# Designing a minibinder for a bacterial MoaD/ThiS family protein

The target is a MoaD/ThiS family protein from bacteria, with the sequence: MVKIKLYGRAKELVGKEELNLKIEGQITLEELTKRIAKDWGKISSREAQTILINGRNCIFMEGLQTQIKDSDLVEILPIISGG

The starting minibinder is: SKKKDKSFLKLAKKIEKAMKKADSDKELKKAVKKLAKKKGVPLNSDEEVRITVVFIKSVYKDIKDASEKKKIKILNKQQENNKNLMILLMQLFV

Computed backbone of the complex, before any changes:
Amino acid sequence: MVKIKLYGRAKELVGKEELNLKIEGQITLEELTKRIAKDWGKISSREAQTILINGRNCIFMEGLQTQIKDSDLVEILPIISGG
Amino acid sequence: SKKKDKSFLKLAKKIEKAMKKADSDKELKKAVKKLAKKKGVPLNSDEEVRITVVFIKSVYKDIKDASEKKKIKILNKQQENNKNLMILLMQLFV
Repeated sequence: MVKIKLYGRAKELVGKEELNLKIEGQITLEELTKRIAKDWGKISSREAQTILINGRNCIFMEGLQTQIKDSDLVEILPIISGG
Repeated sequence: SKKKDKSFLKLAKKIEKAMKKADSDKELKKAVKKLAKKKGVPLNSDEEVRITVVFIKSVYKDIKDASEKKKIKILNKQQENNKNLMILLMQLFV
């Protein structure tokens, strides 16, 4: 199971603090974000998101093309104006 | 620039010190709240403090084993890609 932790506006949009997603093999981070909310693409294009893969910022990996495997922890941090 | 590089290295040292002092996420959260108040940084909710703590820990994970040159490179890339969170960290620690 991929564990997804949601903070701020991401948490408000999805209505949950934590999700678990069963995946087969690997999917891209981009595909993962589409699975958690149908409107995710519209919202992420308006506000910068910081996404951590096992505590590491995806900008030091392949960004949205980073492959996510089963047992990964994904943390989605919105900008701090989410109050 | 050399001024920007010095600020990044100061940020790195302050983050490392904070992570070494805090024995838990709760202690780090408390330290962040105290520092925000001291610096006049408006962290207005517990959620904003939680986000800040998670980001500090992520930055620490990236820099803790890096040379000074690599720390500057890492922090520069963070600034380019996560500007608002990096501005917040600079306000808190620098």

Every structure here is a computer model, and every effect on binding is predicted from those models rather than measured.

1. The K77R mutant's engagement with the target likely fades sharply, so the starting design remains the parent. Binder K77, in helix 4, hydrogen-bonds to the backbone of target I59 and lies against I59 and F60. Arginine keeps the charge, but its broader tip may fit poorly; the model cannot place this mutant reliably.

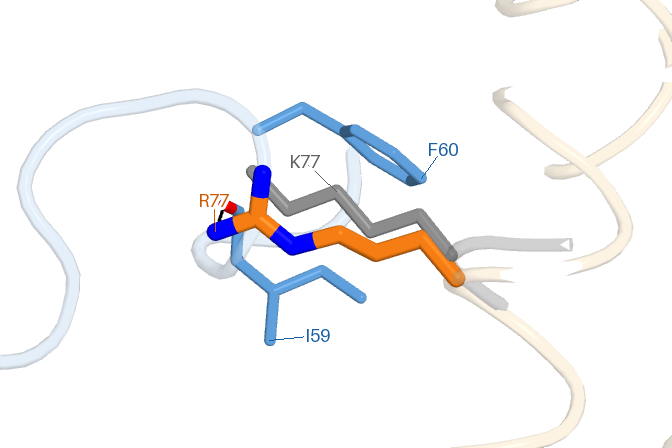
K77R beside target I59 and F60, with the old side chain gray, the new one orange and target residues blue. These views use one predicted model apiece and draw its polar contacts as dashes; a bond that most other predictions lack is treated as absent in the text.

2. According to the model, E47K greatly decreases binding and is dropped. Binder E47, in helix 3, forms a salt bridge with target K11 and a hydrogen bond to the G8 backbone. No dependable complex emerges, plausibly because lysine turns attraction to K11 into repulsion.

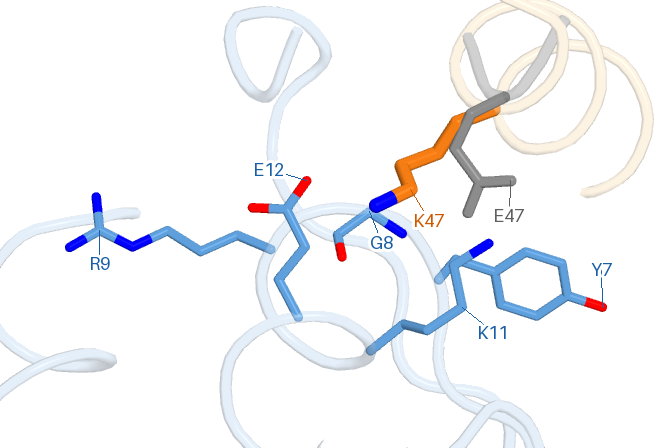
E47K laid onto the parent's pose, near target Y7, G8 and K11.

3. The L85A change is predicted to hurt binding, and the parent stands. Binder L85, in helix 5, rests on target I80. The mutant's placement is uncertain, but alanine is probably too short to cover this nonpolar neighbor.

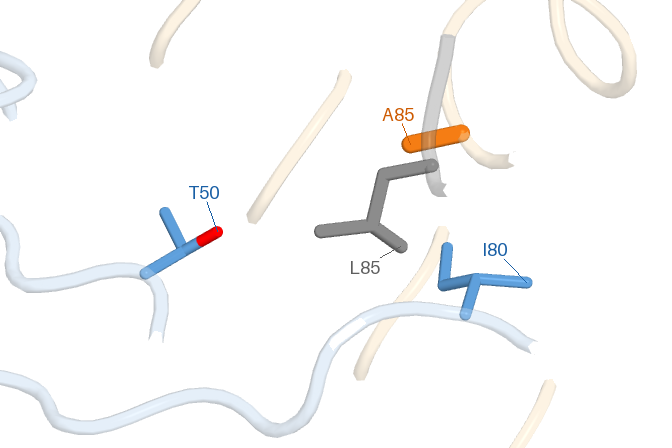
L85A with target T50 and I80.

4. With V54L, binding is likely to be better, and this mutant becomes the parent. In helix 3, valine touches target Y7 and L77; leucine keeps both and reaches E75. The fuller packing seems to outweigh losses elsewhere, including binder R50's salt bridge to target E17.

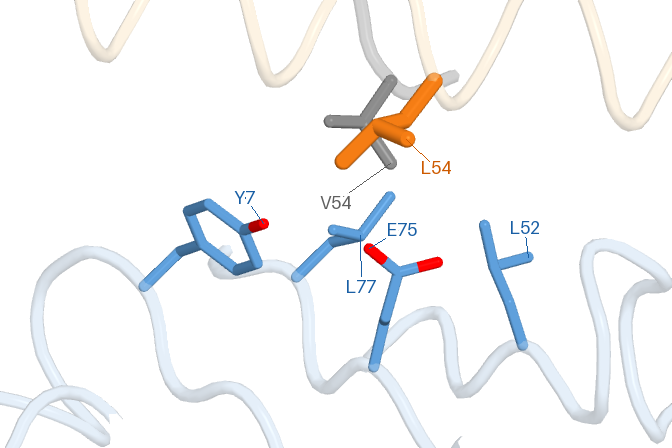
V54L among target Y7, L52, E75 and L77.

5. The D62E mutant's engagement likely intensifies, making it the new parent. Both acids, in helix 3, pair with target R56 and touch F60. Glutamate's extra methylene also lets it lie along R56, which may explain the gain.

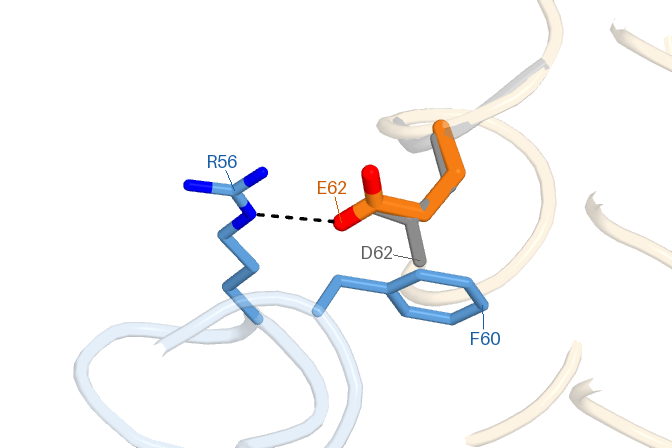
D62E with target R56 and F60.

6. In the model, E62W decreases binding steeply and is discarded. No reliable arrangement is found. Tryptophan cannot replace the salt bridge to target R56, and its large ring may crowd F60.

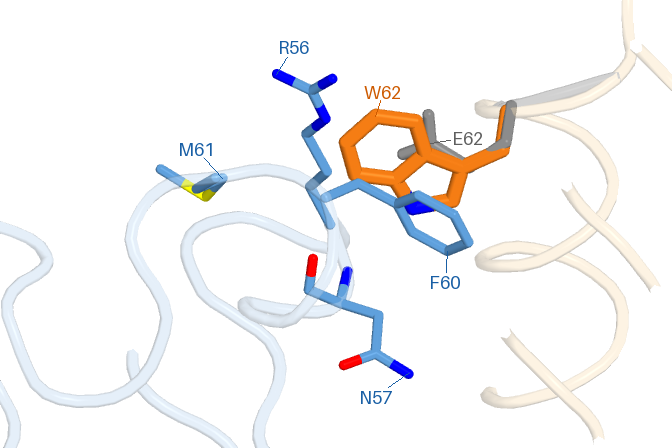
E62W laid onto the parent's pose, near target R56 and F60.

7. The E47H change is expected to hurt binding, so glutamate stays. Histidine preserves the contact with target Y7 and the hydrogen bond to G8, but loses the salt bridge to K11. With so much else intact, this suggests that the negative charge itself matters.

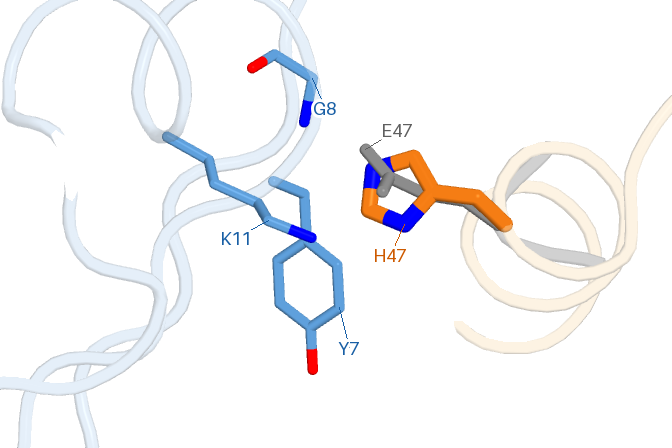
E47H with target Y7, G8 and K11.

8. If E62F and L88F are made together, binding is likely to be much poorer, and neither is kept. Binder L88, in helix 5, only grazes target I80, whereas E62 pairs with R56. Losing that pair is the natural suspect, as in mutant 6, but without a trustworthy complex L88F cannot be cleared.

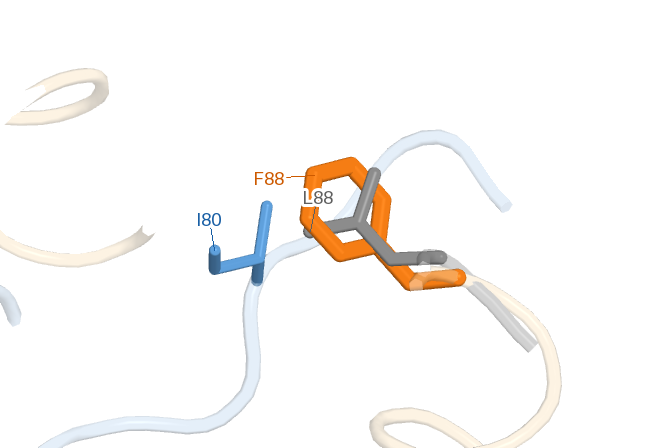
L88F laid onto the parent's pose, beside target I80.

9. With E62I and Q78W, engagement likely falls steeply, leaving the parent in place. Binder E62 and Q78, the latter in helix 4, both touch target F60, and the mutant cannot be placed with confidence. Isoleucine forfeits the R56 salt bridge and tryptophan may be too bulky; either could be responsible.

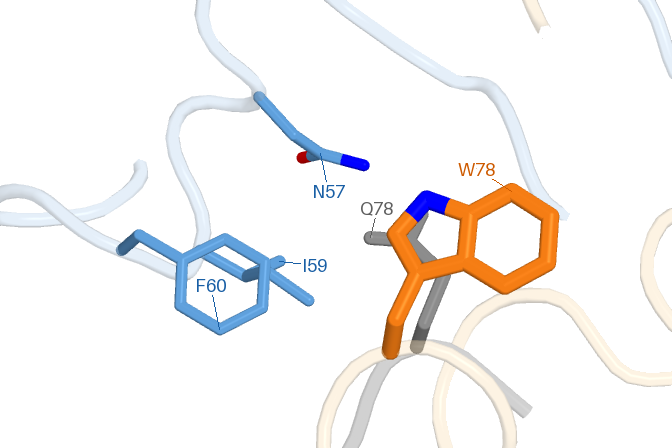
Q78W with target N57, I59 and F60.

10. According to the model, I51V with L85F increases binding, and both pass into the parent. In helix 3, the smaller V51 keeps target Y7, L77 and P78 but releases I80. F85 holds I80 and extends to T50 and L77, while binder N82 gains hydrogen bonds to target A48 and N57. The ring may use room that valine frees, though neither change is tested alone.

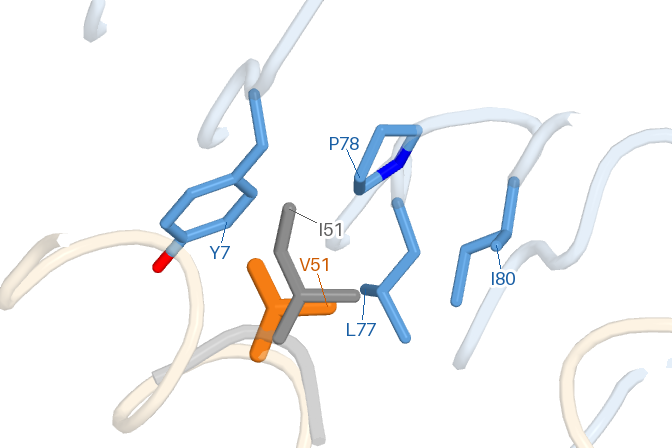
I51V among target Y7, L77, P78 and I80.

11. The N82W and L88M changes together are predicted to hurt binding and are set aside. In the binder loop between helices 4 and 5, W82 spreads over target A48, Q49, T50 and I59, and M88 settles against I80. However, position 82 loses its hydrogen bond to target N57, and binder N84 loses contacts with target E47. These polar losses may outweigh the added packing.

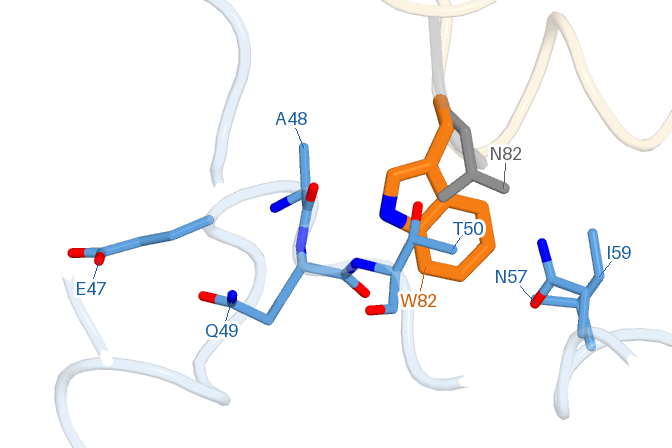
N82W with target A48, Q49, T50, N57 and I59.

12. If E47F and R50G are made, binding is likely to be far poorer, so the parent is retained. Both helix 3 residues originally lie against target Y7. Phenylalanine cannot pair with K11, while glycine removes a side chain and tends to destabilize helices. The model finds no convincing complex to separate these effects.

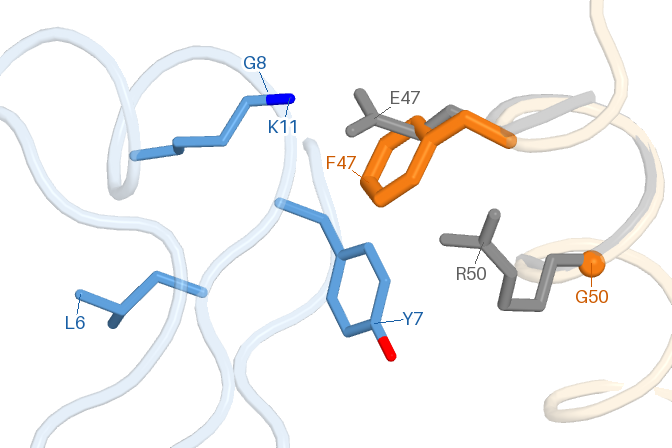
E47F and R50G laid onto the parent's pose, near target Y7, G8 and K11.

13. The E47N and I74E mutant's engagement likely fades greatly, and it goes no further. Asparagine removes the charge facing target K11, and glutamate puts a charge where binder I74, in helix 4, covers target F60. Both look unfavorable, though the mutant's position is too uncertain to tell which matters more.

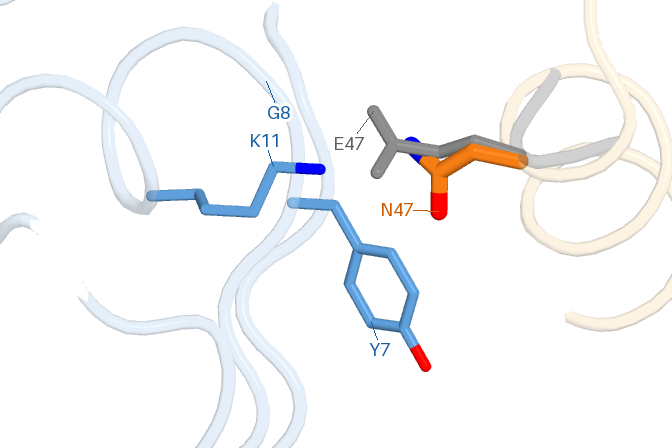
E47N laid onto the parent's pose, near target Y7, G8 and K11.

14. In the model, Q78T with N84G increases binding, giving a new parent. T78 only brushes target I59 and F60, and G84, in helix 5, gives up asparagine's hydrogen bonds to target E47 and I80. These losses do not explain the gain. The smaller residues may let their neighbors settle, since binder N82 now packs against target T50 and F85 reaches P78.

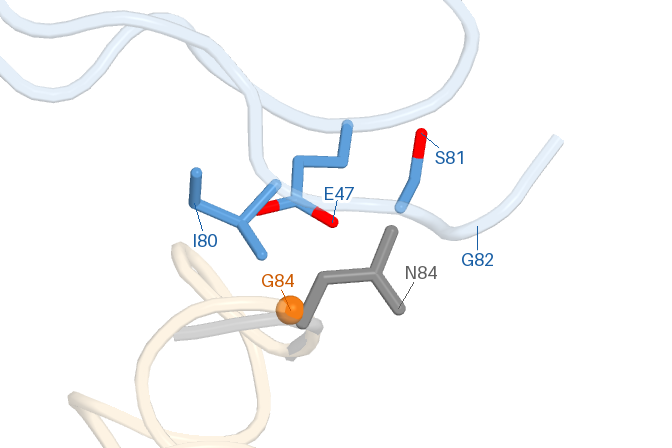
N84G with target E47, I80, S81 and G82.

15. The I74V and N81Y changes together are predicted to be neutral for binding, so the parent stays. In helix 4, V74 still touches target F60 and Y81 still touches I59. Binder K61 loses its hydrogen bond to the target N54 backbone, with little apparent net cost.

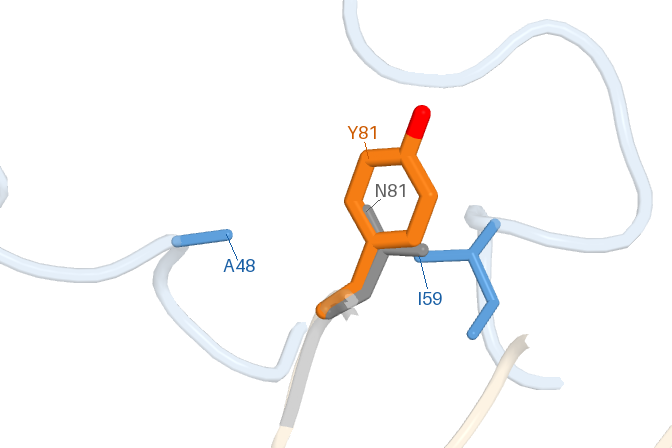
N81Y with target A48 and I59.

16. If L54Y is made, binding is likely to be much poorer, and leucine is kept. Tyrosine still meets target Y7 and E75 but loses L77. Its rigid, polar-tipped ring probably cannot settle where the aliphatic side chains do.

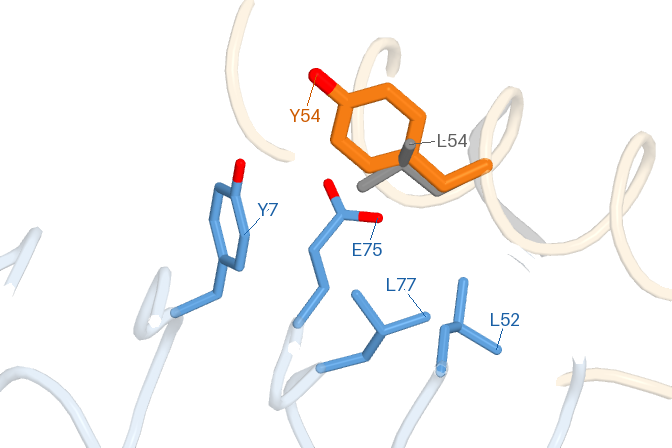
L54Y among target Y7, L52, E75 and L77.

17. The L54M mutant's engagement likely remains steady, and the parent is unchanged. Methionine keeps target Y7, E75 and L77 and adds L52. Its flexible chain appears to fit where tyrosine does not, although the extra contact brings no clear benefit.

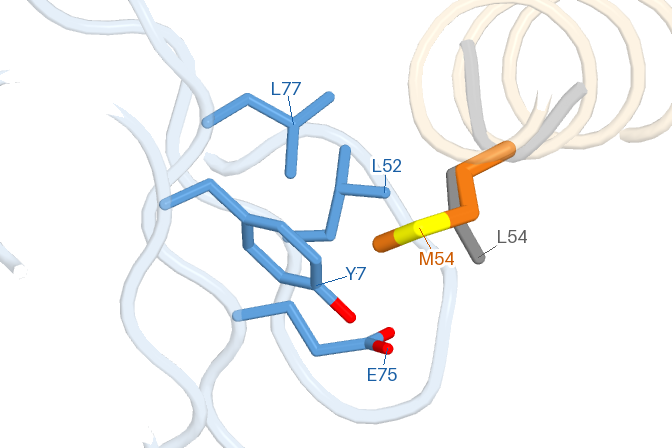
L54M among target Y7, L52, E75 and L77.

The best design is mutant 14, which carries I51V, V54L, D62E, Q78T, N84G and L85F. It has a confidently modelled interface and is predicted to bind far better than the start. Its sequence is: SKKKDKSFLKLAKKIEKAMKKADSDKELKKAVKKLAKKKGVPLNSDEEVRVTVLFIKSVYKEIKDASEKKKIKILNKTQENNKGFMILLMQLFV

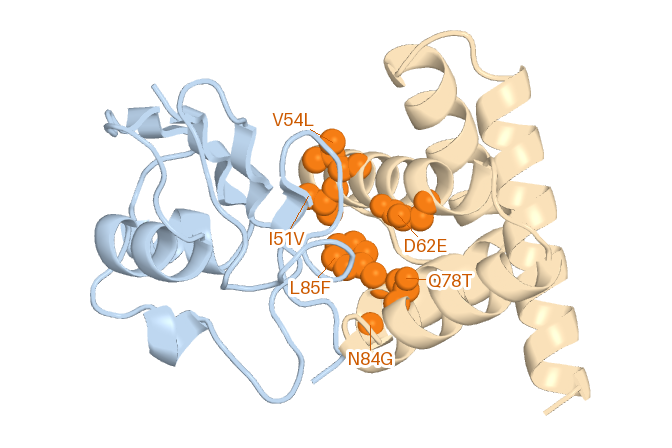
The final complex, with the target pale blue, the binder pale orange and side chains that differ from the start as orange spheres.

The predictions favor a binder that combines well-fitted nonpolar packing with two salt bridges. Glutamate at binder position 47 pairs with target K11, and glutamate at 62 pairs with R56, outperforming aspartate. Every mutant that removes either negative charge fares worse.

Across target Y7, L77, P78 and I80, the models prefer leucine or methionine at binder position 54, and valine at 51 together with phenylalanine at 85. At target I59 and F60, they favor lysine at binder 77 and accommodate isoleucine or valine at 74. Asparagine at binder 82 supplies hydrogen bonds to target T50 and N57, while the small pair T78 and G84 does better than the larger originals.

The predictions argue against tyrosine at binder 54, alanine at 85, arginine at 77 and, less certainly, tryptophan at 82. Added bulk appears useful only where it fits and leaves the important polar partners in place.